Mutating a minibinder against profilin-1

An arginine on a strand of profilin-1 from Osmerus marked the binding site: in the starting complex, tyrosine, serine and glutamate side chains of a 63-residue helical minibinder gathered around it. All structures and binding outcomes described here were computed by a model, and none was measured experimentally.

Target sequence: MSGWDGWLSNLMGDENNGLQEGAIVGHTPGQESVWVASPVGTLGKITVAEIKMLVGKDRSPLFSGALTVGGVKCTTLRDALLSEDVKTLDLKTKVYDGQPDTFGISIAKTPMALIICKGQKDTHGGVLNKRVSELAEKLQKAGY

Starting binder: QSYYEGSFEESGLSPEQQVEYARRPLADLRADRAAGRSDAELREYERYLERALREAQRELARQ

Modelled complex:
Amino acid sequence: MSGWDGWLSNLMGDENNGLQEGAIVGHTPGQESVWVASPVGTLGKITVAEIKMLVGKDRSPLFSGALTVGGVKCTTLRDALLSEDVKTLDLKTKVYDGQPDTFGISIAKTPMALIICKGQKDTHGGVLNKRVSELAEKLQKAGY
Amino acid sequence: QSYYEGSFEESGLSPEQQVEYARRPLADLRADRAAGRSDAELREYERYLERALREAQRELARQ
């Protein structure tokens, strides 16, 4: 059991909070990796290429339809990930075979990590954004 | 008020970038809605994109 399991537990909270999965990933150059993720779902499948695209200074790929997260295509709804003041990114998954629903994904950035959560059906991006922002603040204060 | 209001400005996008970046997701959202895939948040975002695109186009016309 890693200390990251405790941080993931704090992100996910109680079962009735509107989240289906979460992850914490490292984004620093040369050390991109999934540190911890929910055991069921897609966020554990996030790749180095996806992390690099998420944090890249050129933001245009996020709006071109090329963005995937854990292999799932996403629409970018609000991009302030590289903003000094906000540091969050809100996405919505696109439909694919066998999954007619779309789900919000919100991401917050710290100096070392991305805090990521995926909502249950109909959980609004603002709820997800607040959840990742609050954990990101705590993680940054802990040195990450 | 819309949660997404101000999002492009918050991202630091120029009016040119806002026009470029709004078109693809707006087209996708309209196609999904026409196909009966309803989502209140996506409709909220679609309406934001329409406003943002109009405002960016007006700003470009003034330059």

That arginine, Arg78, lay next to Leu77. The target also presented Phe63 on a helix, Lys92 on a strand, and Lys94 and His124 in loops. Each mutant of the binder was made from the best design so far and compared with it.

1. Phe8Leu changed a helix 1 residue that grazed target Phe63, and Arg37Leu changed a loop residue that rested against target Val95. Predicted affinity decreased sharply. The model could no longer place the binder with confidence, and neither mutation could be blamed individually.

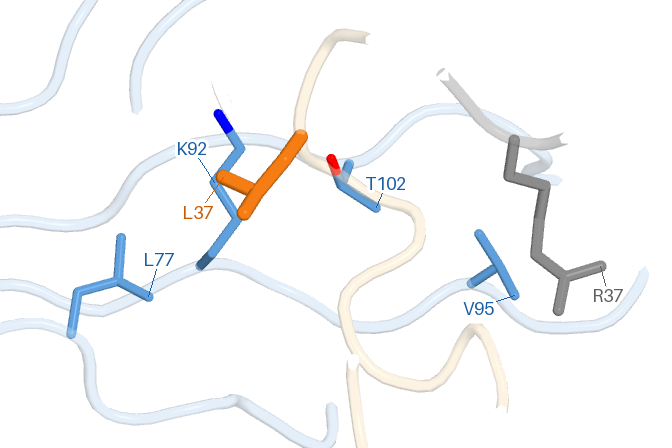
Arg37Leu, laid onto the earlier design's pose, with the old side chain gray, the new one orange, and target Leu77, Lys92, Val95 and Thr102 blue. The close-ups each come from a single predicted structure, whose polar contacts are dashed; a bond that most other predictions lack is treated as absent in the text.

2. Glu5Asp shortened an acidic loop residue that had no stable contact with the target. The result was a large predicted gain, and the mutation was carried forward. Asp5 made no stable contact either, so the contacts did not explain the gain. An effect on the loop carrying binder Tyr3 and Tyr4 was one possibility.

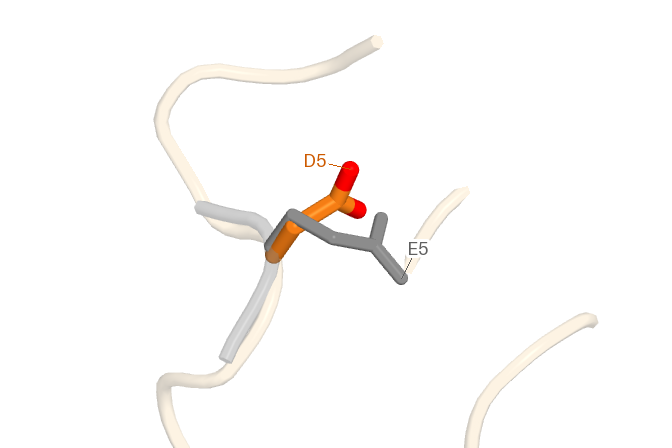
Glu5Asp, with no target residue near enough to be drawn.

3. Arg37Lys exchanged one positive side chain for another at a loop position that, in the best design so far, had no persistent target contact. The mutant underperformed in silico. Lys37 also found no partner, leaving the loss without an evident cause at the interface.

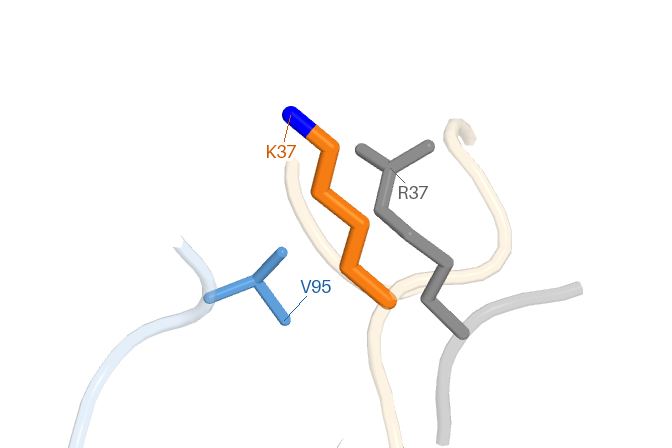
Arg37Lys beside target Val95.

4. Asp39Gly removed a loop side chain that formed a salt bridge with target Lys92 and a hydrogen bond with Thr102, while lying near the like charge of Asp122. The mutation was predicted to be deleterious. Gly39 made no lasting contact, suggesting that the aspartate's bonds were worth more than any relief from repulsion.

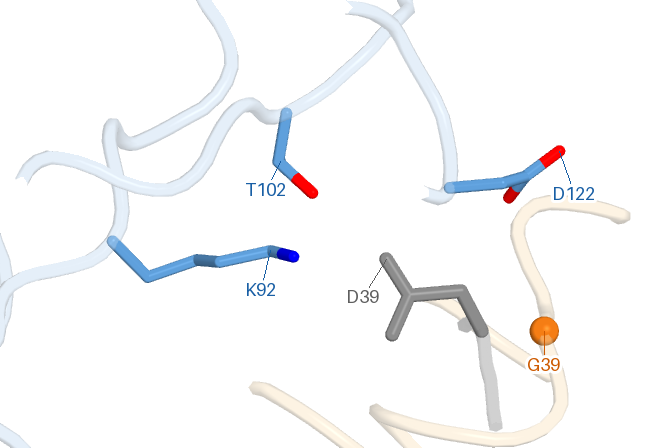
Asp39Gly with target Lys92, Thr102 and Asp122.

5. Glu41Gln neutralized a helix 3 residue that paired with target Lys92, lay against His124 and hydrogen-bonded to the backbone of Gly125. By the model, this mutant was far less likely to bind. No reliable arrangement of the complex emerged. Because glutamine is nearly the same size as glutamate, the missing charge was the probable cause.

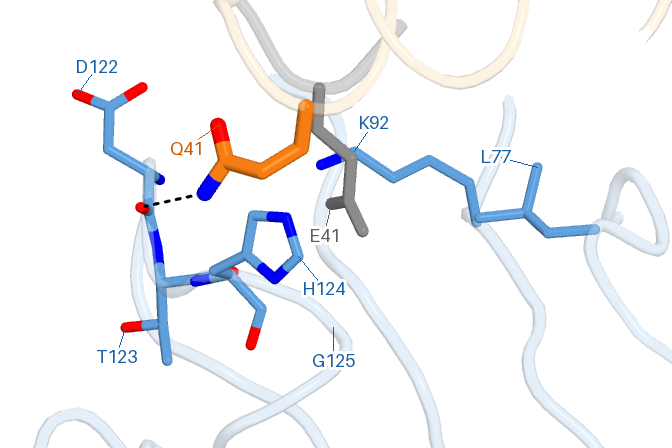
Glu41Gln among target Leu77, Lys92, His124 and Gly125.

6. Tyr45Phe removed the hydroxyl from a helix 3 residue that packed against target Leu77 and hydrogen-bonded to the backbone of Thr76 and Leu77. The mutation was predicted to be neutral and was not kept. Phe45 lost the hydrogen bonds but still met Leu77, so the ring seemed to supply most of what this position contributed.

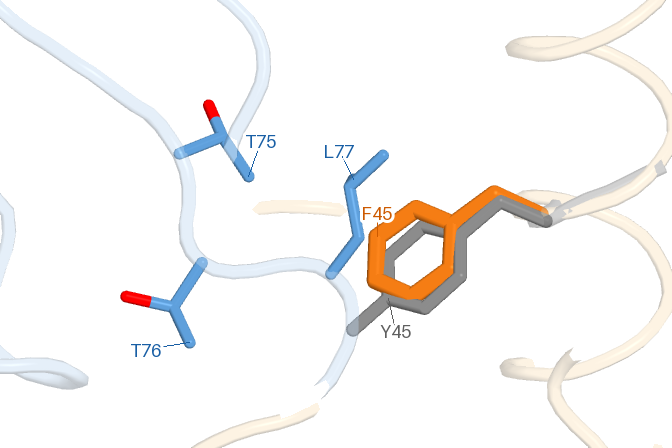
Tyr45Phe beside target Thr75, Thr76 and Leu77.

7. Tyr4Phe and Tyr21Phe altered a loop residue lying against target Leu77 and Arg78 and a helix 2 residue lying against target Ser60 and Phe63. A large predicted loss followed. Phe21 kept its contacts, but Phe4 touched only Leu77. Binder Tyr3 lost its hydrogen bond to Arg78 and its packing against target Gly125, and binder Tyr45 lost its bond to the Leu77 backbone. New packing by binder Phe8 and Ser11 around Phe63 apparently did not compensate. This mutant alone could not separate the two mutations.

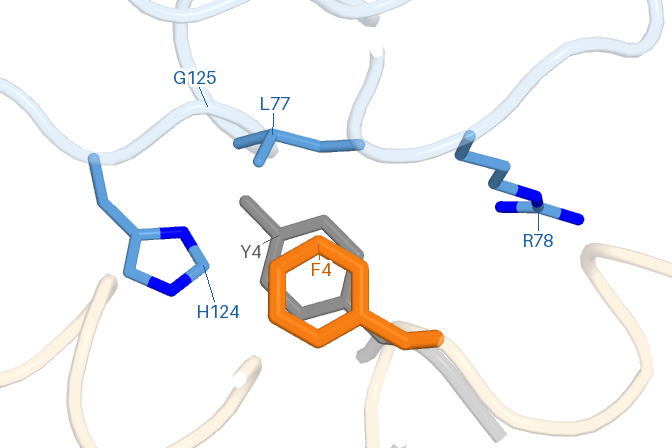
Tyr4Phe with target Leu77, Arg78, His124 and Gly125.

8. Asp39Tyr put a bulky aromatic residue in place of the partner of target Lys92 and Thr102. Predicted affinity decreased steeply, and the binder's placement became uncertain. Tyrosine fared worse than glycine had, perhaps because it crowded the site as well as removing the charge.

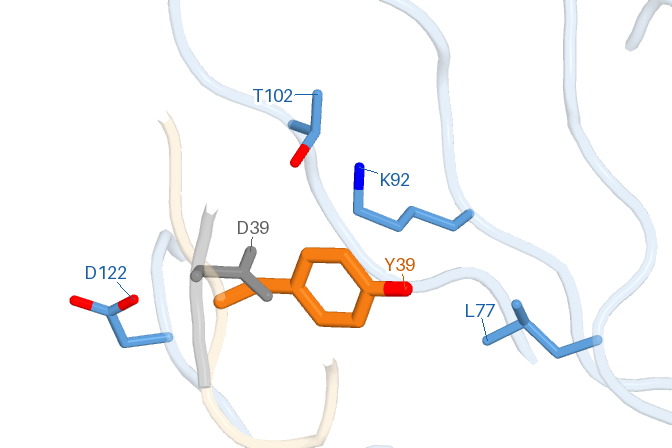
Asp39Tyr with target Leu77, Lys92, Thr102 and Asp122.

9. Tyr4Phe was next made alone, at the residue touching target Leu77 and Arg78. It was predicted to be strongly deleterious. Phe4 again lost Arg78, and the same contacts of binder Tyr3 and Tyr45 disappeared, so this mutation was enough to produce a loss like that of mutant 7. The hydroxyl probably helped to seat the loop against the arginine, although no hydrogen bond from it to the target was seen.

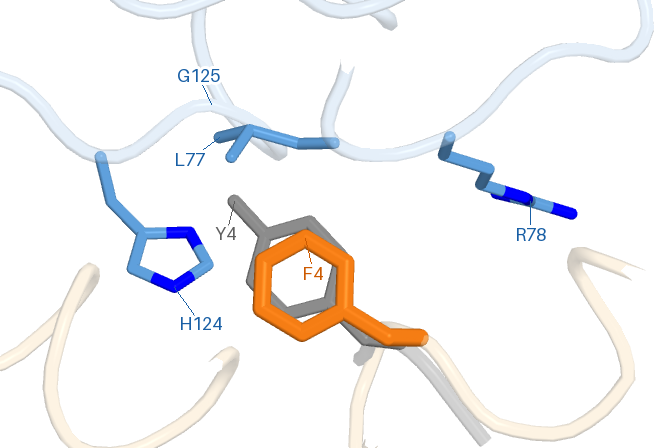
Tyr4Phe near target Leu77, Arg78, His124 and Gly125.

10. Glu44Leu placed a hydrophobic side chain where helix 3 had hydrogen-bonded to target His124. The mutant underperformed by a wide margin in silico and gave no dependable complex. Leucine's side chain cannot form hydrogen bonds, which suggested that the histidine needed a polar partner here.

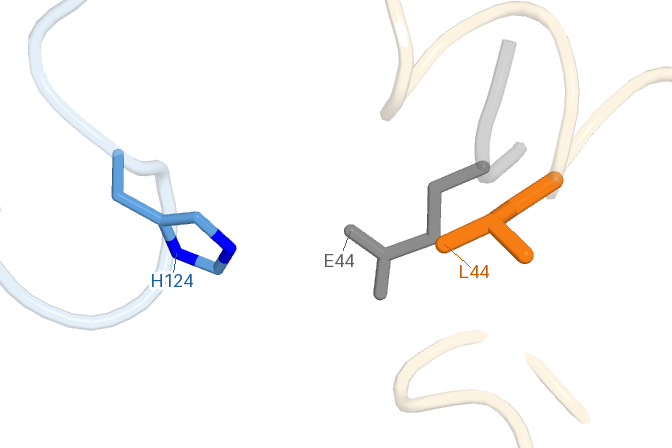
Glu44Leu beside target His124.

11. Glu44Ala and Tyr45Ile together replaced the partner of target His124 and the ring contacting target Thr76 and Leu77. The predicted loss was large, with no well-defined binding position. Loss of the Glu44 hydrogen bond would fit mutant 10, but the effect of exchanging a ring for branched isoleucine was not isolated.

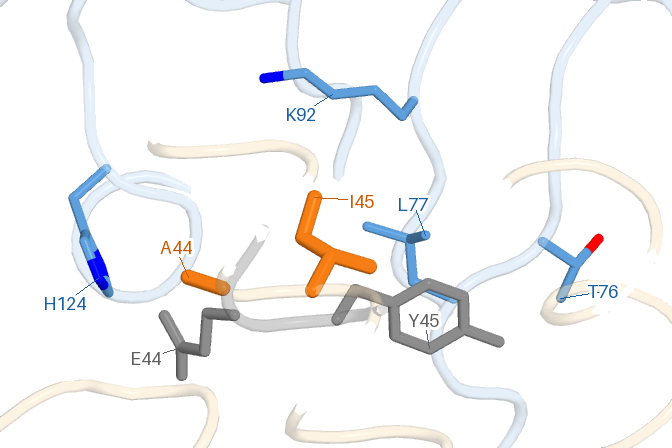
Tyr45Ile and Glu44Ala with target Thr76, Leu77, Lys92 and His124.

12. Glu10Ala trimmed a helix 1 residue that formed a salt bridge with target Arg78 and touched Ala80, while Asp39Ala trimmed the partner of target Lys92 and Thr102. The model judged binding much less likely and could not settle on a complex. Removing acidic partners from both basic residues was a plausible cause, though the share due to Glu10Ala remained unknown.

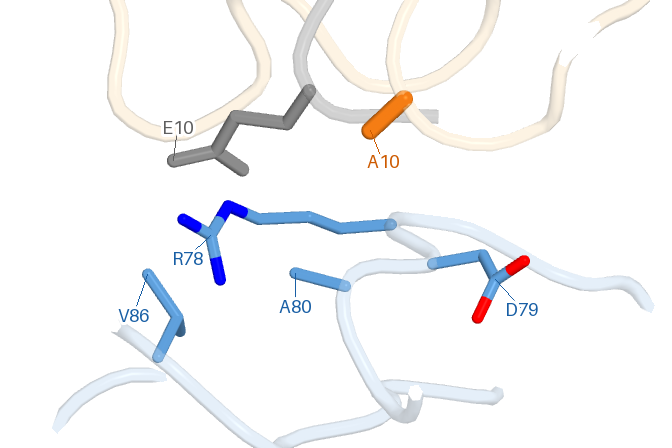
Glu10Ala with target Arg78, Asp79, Ala80 and Val86.

13. Asp28Glu lengthened a helix 2 side chain that only just reached target Lys94 in the best design so far. Predicted affinity increased, and the mutation was retained alongside Glu5Asp. Glu28 formed a salt bridge with Lys94, probably because the extra methylene group brought its carboxylate within comfortable reach.

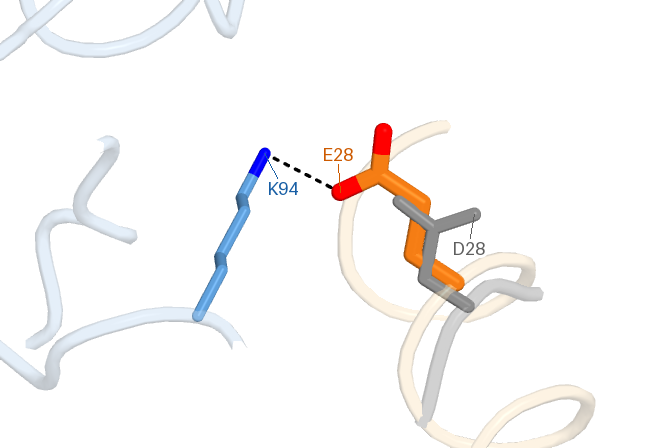
Asp28Glu beside target Lys94.

14. Tyr21Phe, at the ring resting on target Ser60 and Phe63, was combined with Arg37Lys, at a residue now brushing target Val95. The pair was predicted to be highly deleterious. Phe21 preserved its packing and Lys37 had no regular partner, changes too small to explain the result. Arg37Lys had been unfavorable alone, but Tyr21Phe was never tested by itself.

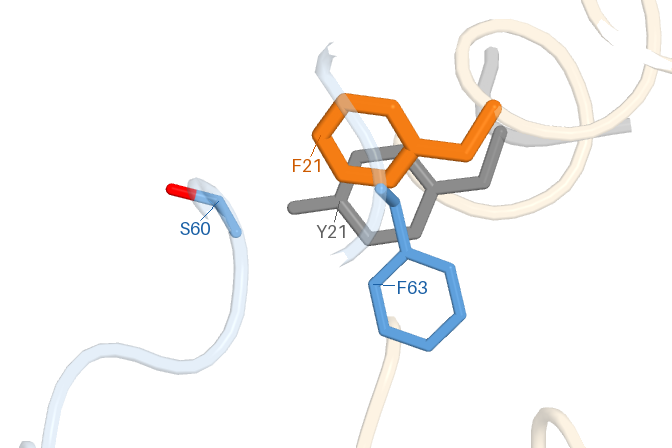
Tyr21Phe with target Ser60 and Phe63.

15. Tyr4Phe was introduced into the design carrying Glu28, where the tyrosine still lay against target Leu77 and Arg78. Predicted affinity decreased. Phe4 retained only Leu77, and binder Tyr3 and Tyr45 lost the same contacts as before, while binder Phe8 and Serine 11 gained packing against target Phe63. The recurring pattern supported a role for the hydroxyl in organizing this region.

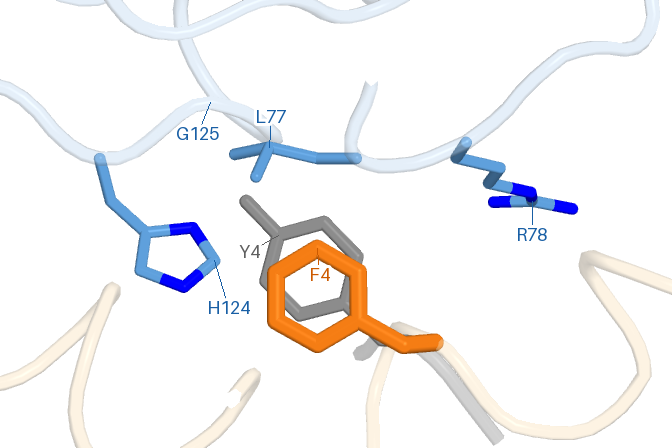
Tyr4Phe alongside target Leu77, Arg78, His124 and Gly125.

16. Ser38Thr added a methyl group to a loop residue without stable target contacts, and Tyr45Phe removed the hydroxyl bonded to the backbone of target Thr76 and Leu77. The mutant outperformed the best design so far in silico, and both mutations were kept. Thr38 gained no partner, Phe45 retained only its packing against Leu77, and binder Tyr3 lost its hydrogen bond to target Arg78, so the contacts did not account for the gain. The earlier neutrality of Tyr45Phe pointed toward Thr38 or the combination, but Ser38Thr was not tested alone.

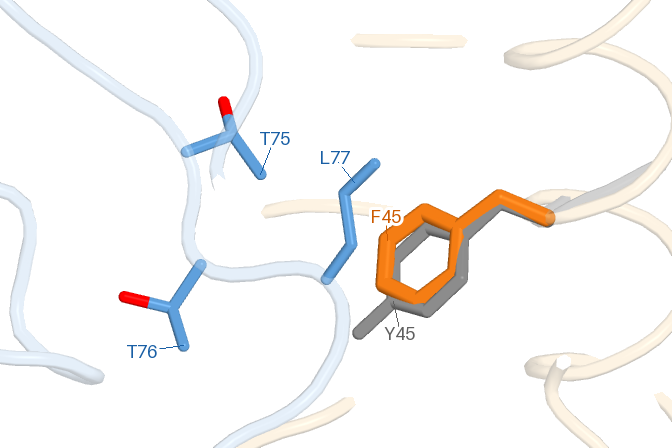
Tyr45Phe with target Thr75, Thr76 and Leu77.

Mutant 16 was the best design overall, carrying Glu5Asp, Asp28Glu, Ser38Thr and Tyr45Phe. It showed a large predicted gain over the starting binder, and its interface was modelled with confidence.

Final binder: QSYYDGSFEESGLSPEQQVEYARRPLAELRADRAAGRTDAELREFERYLERALREAQRELARQ

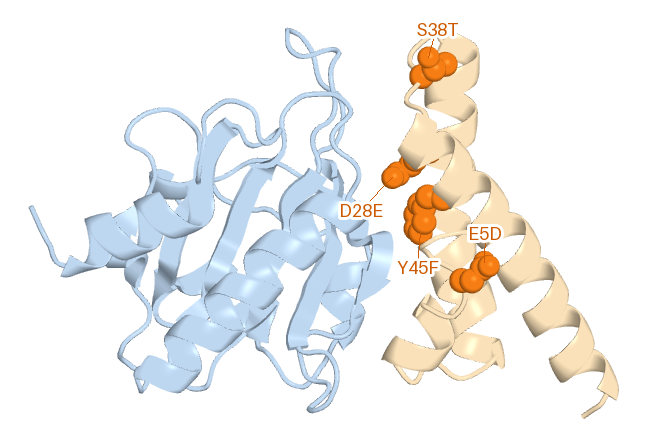
The whole final complex, with the target pale blue, the binder pale orange and the side chains that differ from the start as orange spheres.

Against this target, the predictions favored acidic binder side chains facing the basic and polar residues of the site. The clearest cases were Asp39 and Glu41 at target Lys92, Glu44 at target His124, and Glu28, long enough to reach target Lys94. Binder Glu10 paired with target Arg78, although its contribution was not isolated.

The favored design also used aromatic rings: Tyr3 and Tyr4 around target Arg78, Tyr21 against target Phe63, and Phe45 against target Leu77. The hydroxyl was dispensable at binder position 45 but needed at position 4. Away from direct contact, the model preferred aspartate at position 5 and accepted threonine at 38. The predictions argued against removing the charge at binder positions 39 or 41, making position 44 hydrophobic, replacing Arg37 with lysine, or substituting phenylalanine for Tyr4.